The starting design is a 92-residue minibinder that lays two helices across a largely helical surface of its target, a transcription factor NusA N-terminal domain-containing protein from an Actinomycetota bacterium. Nothing here comes from an assay: the structures and all effects on binding are model predictions.

Target sequence: MKLGSDIKQAIESLALDKGVDVDSMYEALVSAFRSAYMRIPGAAEEARVTLDPDSGEITVYAQELDVDGNVIKEWEPDISDSDLEE

Starting binder sequence: NNSGDTASLQLLVNAFPSVLRARTELVLRYGRGRMSPEQKVDLIESAYDDFRAIFRDLIVEYVDDPKEKARLIAELNEKYDEEMREARKKVQ

Modelled complex:
């Protein structure tokens, strides 16, 4: 999944014009994507979402945590190579 | 300096549809074979609501002119409705 360059340009413009914190903007976007993933039936109990600001690429990582909250295993969720749309 | 005050927020509102489309793709990709069409629509709508709230709060915070604030929020809502209609077609 990939965000278009128009959102990157908009965030950069907000940072220059209004002093909006770029990291806070991307964190809000990432949080919203993580929230949507976590609601899908069969989603892992924990997940991390990354957004590359340069490419706009969004990646979901399923996680297994130990009792102390440390990540002991991380993988991309089961995505069929037959993702055919687009 | 009304135009300058809103230029960056206008760019944000213009970019809203591409963010929404990425959210639809997430639901379609990870929900394939696991959700009914109705469940997909509900989750897509919830995800769209989350993003609309983020963008609306930015407009409210950083646009001072009440007329420009209202105009941008109305445009945001119009784009939301348009993208939600398109997303419903993709699910059905």

Along binder helix 1, L9, L11, L12, A15 and V19 cover the target stretch bearing I7, A10 and L14. Farther along, binder A22, R23 and L26 gather around target F33, and binder Y30 reaches target Y37, V60, P77 and I79. From helix 2, F51 rests against target L29, A32 and F33, while binder S46 and D50 make polar contacts with target R39. Each step alters the incumbent, the best binder so far, and is compared with it.

Step 1 combines L9F and R23A, and the design ranks far higher. In helix 1, F9 lies against target L14 and K18, as the leucine does. R23 contacts target A32 and F33 and hydrogen-bonds to the A32 backbone, whereas alanine only grazes F33. Binder S8 also gains a hydrogen bond to target S13, binder S18 switches its bond from target D6 to the G4 backbone, and binder D5 loses its bond to target K18. A long, charged side chain may cost more beside this nonpolar patch than its hydrogen bond repays, though this step alone cannot divide the credit. Both substitutions are carried forward.

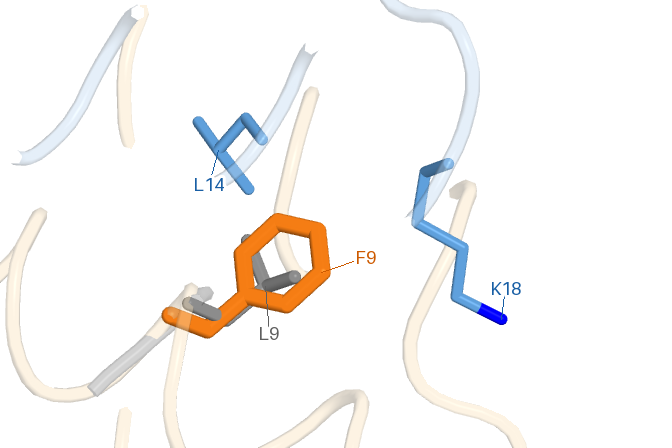
L9F beside target L14 and K18, with the old side chain gray, the new one orange and target residues blue. These views use one predicted model apiece and draw its polar contacts as dashes; some don't hold up in repeat predictions, and the text doesn't count them.

Step 2 tries F9L with V41I, and the ranking is about the same. Either side chain at position 9 meets target L14 and K18, and position 41 in helix 2 has no lasting target contact. Unless V41I masks a loss, the phenyl ring is dispensable, which points to R23A as the likelier source of the earlier gain. The incumbent keeps F9.

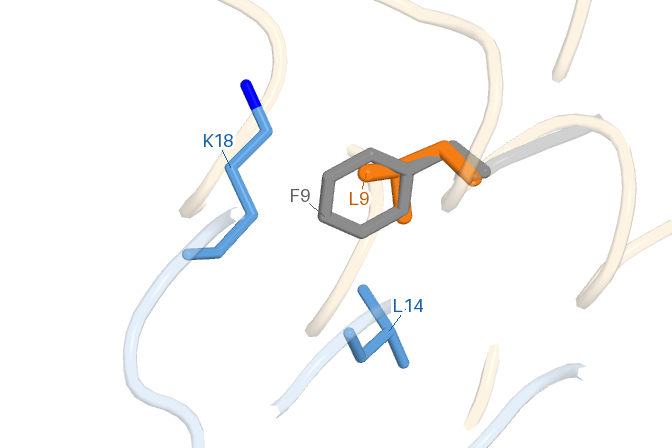
F9L beside target L14 and K18.

In step 3, S8P and R34I have a neutral predicted effect. Proline stays against target S13, L14 and D17, but lacks the hydroxyl with which serine bonds to S13 and D17. In the loop between the binder helices, isoleucine replaces a hydrogen bond to the target G42 backbone with nonpolar contact to target P41. These bonds appear replaceable, and neither substitution is kept.

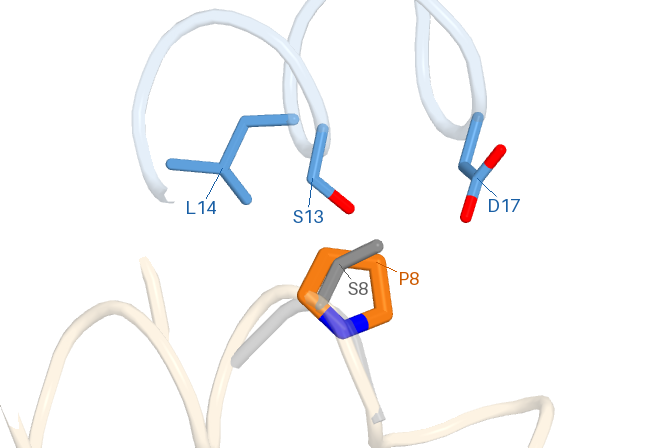
S8P with target S13, L14 and D17.

Step 4, D5S, leaves the ranking essentially unchanged. The aspartate, in the binder's opening loop, only brushes target D17 and K18, and serine brushes K18 alone. There is probably little here to lose.

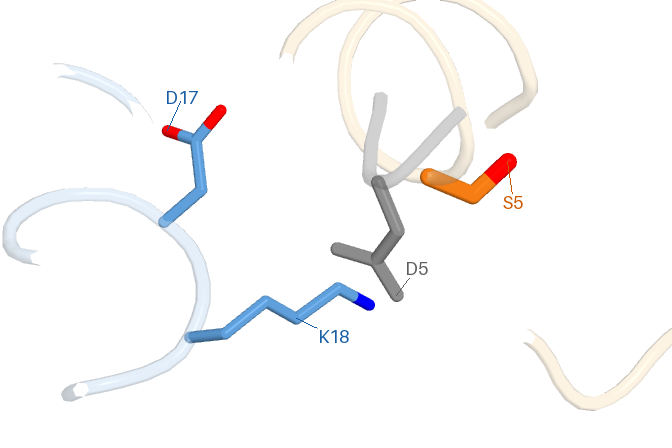
D5S near target D17 and K18.

Step 5 pairs N2D with R34H and brings no clear predicted gain or loss. Binder position 2 gives up a faint contact with target K18. Histidine at 34 loses the bond to target G42 and only skims target P41. The incumbent stands.

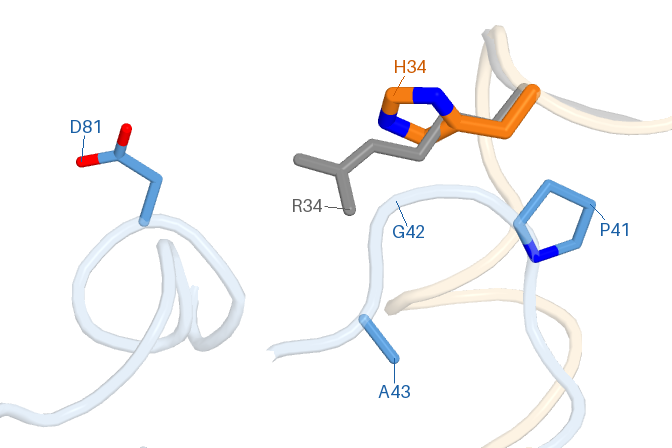
R34H with target P41, G42, A43 and D81.

With D50E in step 6, the design ranks level with the incumbent. This helix 2 aspartate sits at the fringe of target A32, S35 and R39. Glutamate, one methylene longer, settles against A32 with the same charge and no evident benefit.

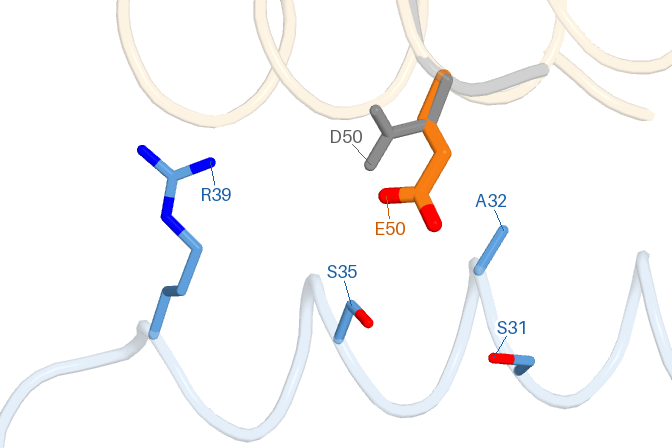
D50E with target S31, A32, S35 and R39.

Step 7 introduces Y30I and A47F, and the predicted effect is negative. At the end of helix 1, isoleucine retains the tyrosine's contacts with target Y37, V60, P77 and D78, but exchanges M1 for I40. In helix 2, A47 scarcely reaches target A36 and R39, while phenylalanine presses against A32, F33 and A36. Binder L26 meanwhile loses target A36 and Y37. The new ring may crowd L26 out, or isoleucine may fill the tyrosine's site less well. Both substitutions are dropped.

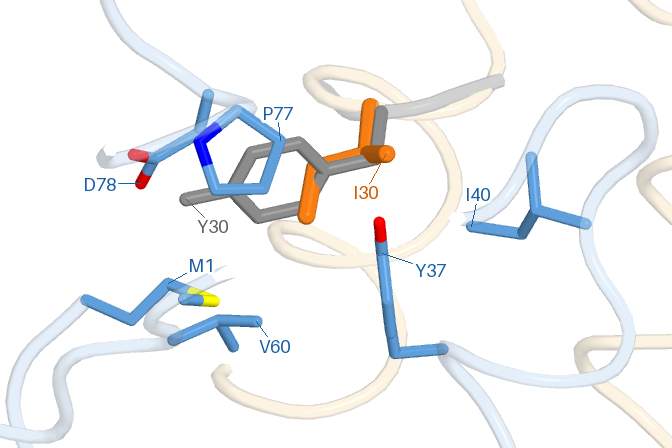
Y30I among target M1, Y37, I40, V60, P77 and D78.

L12I, in step 8, makes no appreciable difference to the ranking. Both isomers contact target A10 and L14 from helix 1, so this nonpolar site seems indifferent to where the side chain branches.

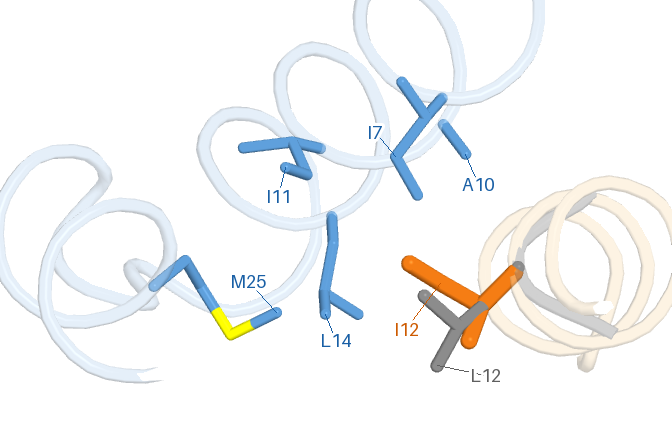
L12I with target I7, A10, I11, L14 and M25.

Step 9 makes V19D and R29I in helix 1, and the ranking holds steady. Position 19 moves from target I7 to L3, and binder F55 also loses I7. Position 29 trades a salt bridge with target D78 for nonpolar contact with I79, and binder S18 regains its bond to target D6. A carboxylate among nonpolar residues is usually costly, and the contacts do not show whether it is harmless here or offset. The pair is not kept.

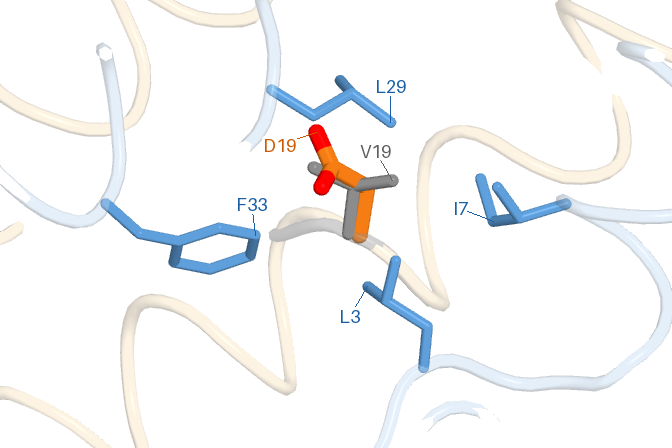
V19D with target L3, I7, L29 and F33.

Step 10 is L12Y, with a neutral predicted effect. The larger ring keeps target A10 and L14 and extends to I7 and M25, while binder L58 picks up target V20. Touching more of the target does not by itself improve a design.

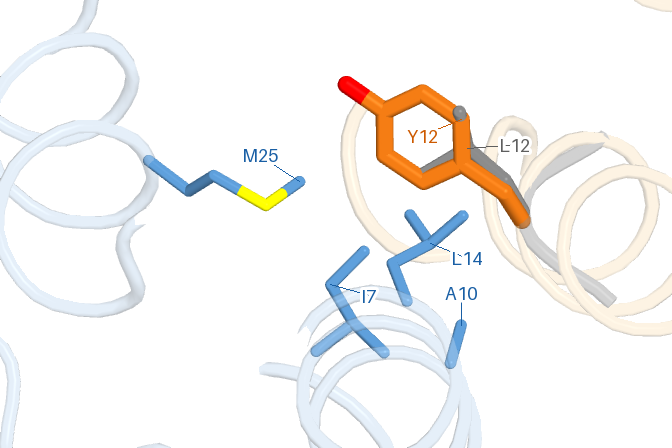
L12Y with target I7, A10, L14 and M25.

In step 11, the design with L11I and R29V ranks alongside the incumbent. Isoleucine at 11 keeps target A10 and adds Q9. Valine at 29 exchanges the salt bridge to target D78 for contact with I79, as isoleucine does, again suggesting that the charge pair is optional. Neither is retained.

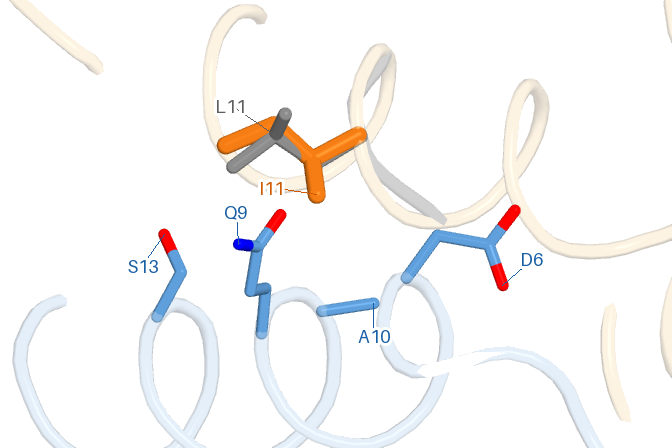
L11I with target D6, Q9, A10 and S13.

Step 12, R34W, gives a predicted gain. The arginine's hydrogen bond to the target G42 backbone gives way to an indole lying against target P41. Aromatic faces suit proline rings, and since isoleucine and histidine bring no gain here in their paired steps, the breadth of tryptophan may be what counts. Other contacts shift too: binder R29 gains a backbone-to-backbone hydrogen bond with target S80, binder M35 leaves target I40, and binder S46 now rests against target R39 without bonding to it. W34 joins the incumbent.

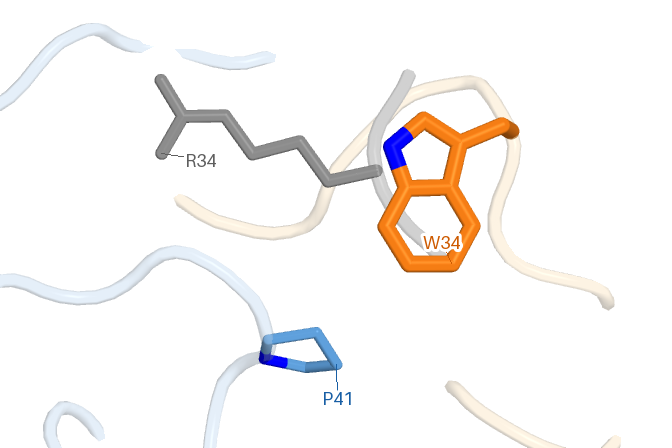
R34W beside target P41, with the old binder superimposed on the new pose.

Step 13 brings N2A and F51H, and the ranking hardly moves. Binder position 2 has no steady partner before or after. Histidine at 51 meets the same target L29, A32 and F33 as phenylalanine, so a flat ring may suffice even when more polar. The incumbent is unchanged.

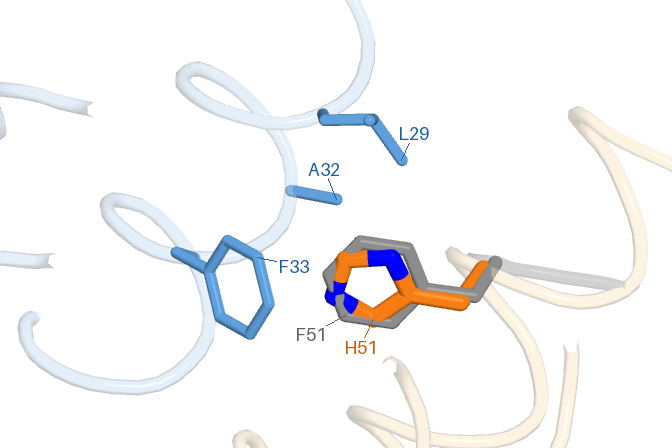
F51H with target L29, A32 and F33.

Step 14 repeats D5S, now alongside W34, and again the predicted effect is neutral. The backbone hydrogen bond from binder D5 to target K18, present in this incumbent, disappears, while binder S8 adds close contact with target D17. This loop still appears to contribute little.

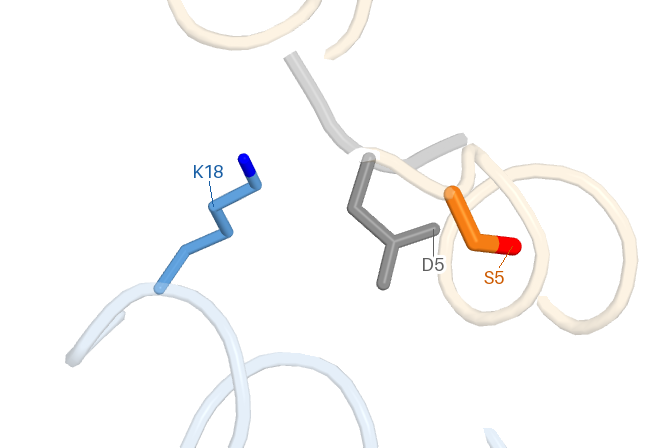
D5S near target K18.

E25Q in step 15 produces neither a predicted gain nor a loss. The helix 1 glutamate leans on target M1, and glutamine makes only glancing contact with M1 and K2. Its negative charge seems unnecessary.

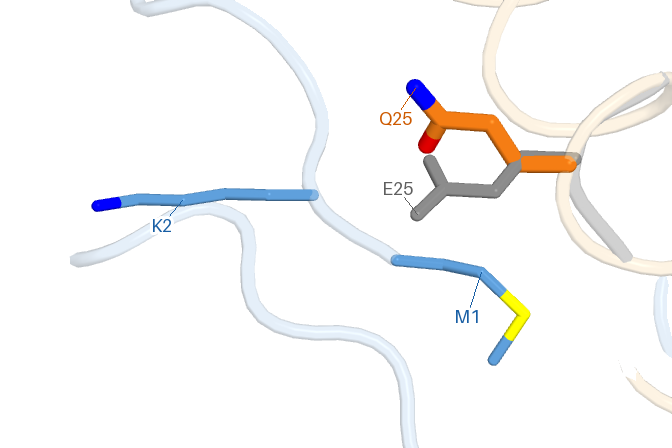
E25Q near target M1 and K2.

Step 16 couples A23Y with A47D, and the predicted loss is large. Both alanines make only light contact with the target. Tyrosine now lies against target F33 and A36, and aspartate forms a salt bridge with target R39. Binder W34 adds target G42, but binder R29, Y30 and S46 lose their contacts with target S80, M1 and R39, respectively. Larger side chains here plausibly disturb how the helices seat. That reading fits steps 1 and 7, although neither substitution is tested alone. Both are discarded.

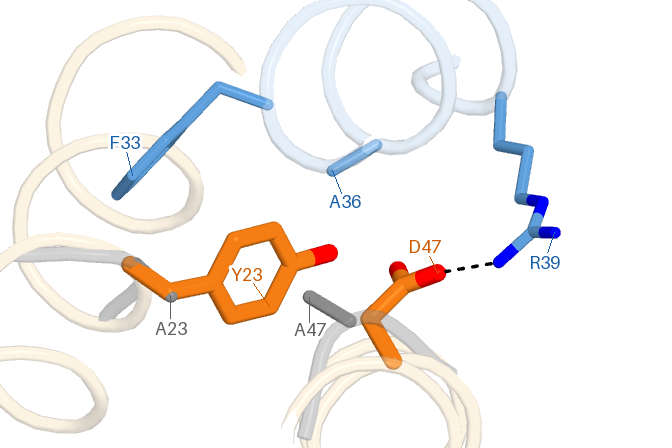
A23Y and A47D with target F33, A36 and R39.

Step 17 tests R29M with L43D, and the design ranks about even with the incumbent. Methionine keeps target I79, adds M1 and preserves the bond to S80, which uses only backbone atoms. In helix 2, aspartate loosens the leucine's contact with target R39 and I40. The effects may be small or may cancel, and neither substitution is adopted.

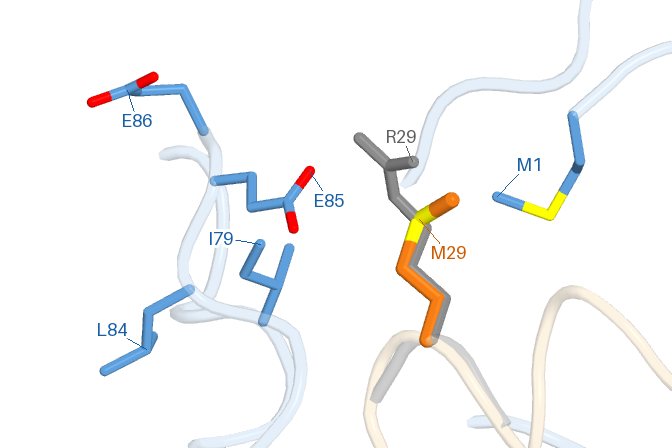
R29M with target M1, I79, L84, E85 and E86.

The best design overall is that of step 12, carrying L9F, R23A and R34W. It ranks far higher than the start, and its interface is predicted with confidence.

Final binder sequence: NNSGDTASFQLLVNAFPSVLRAATELVLRYGRGWMSPEQKVDLIESAYDDFRAIFRDLIVEYVDDPKEKARLIAELNEKYDEEMREARKKVQ

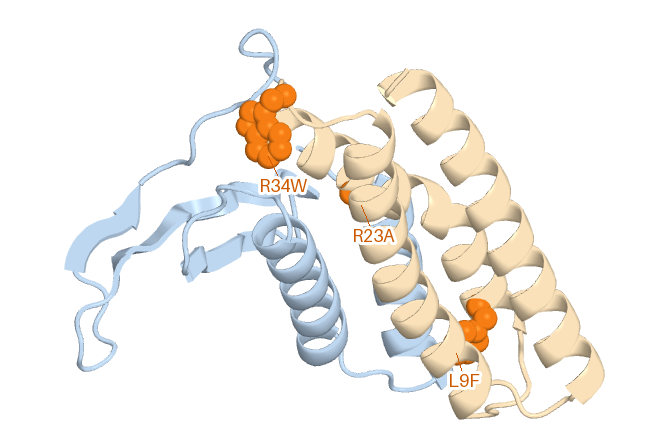
The final complex, with the target pale blue, the binder pale orange and side chains that differ from the start as orange spheres.

For this target, the predictions favor a mostly nonpolar helical face. Binder positions 9 and 12 cover the region of target L14 and accept aliphatic or aromatic side chains. Binder L26 and a ring at 51 meet target F33, Y30 lies against target Y37, V60 and P77, and tryptophan at 34 is preferred against target P41. Changes to the opening loop or to the charges at binder positions 25 and 29 offer little.

Near target F33 and A36, the predictions favor alanine at binder positions 23 and 47. The evidence comes from paired substitutions, but it consistently argues against bulk or charge there, even when the larger side chain supplies a hydrogen bond or salt bridge of its own.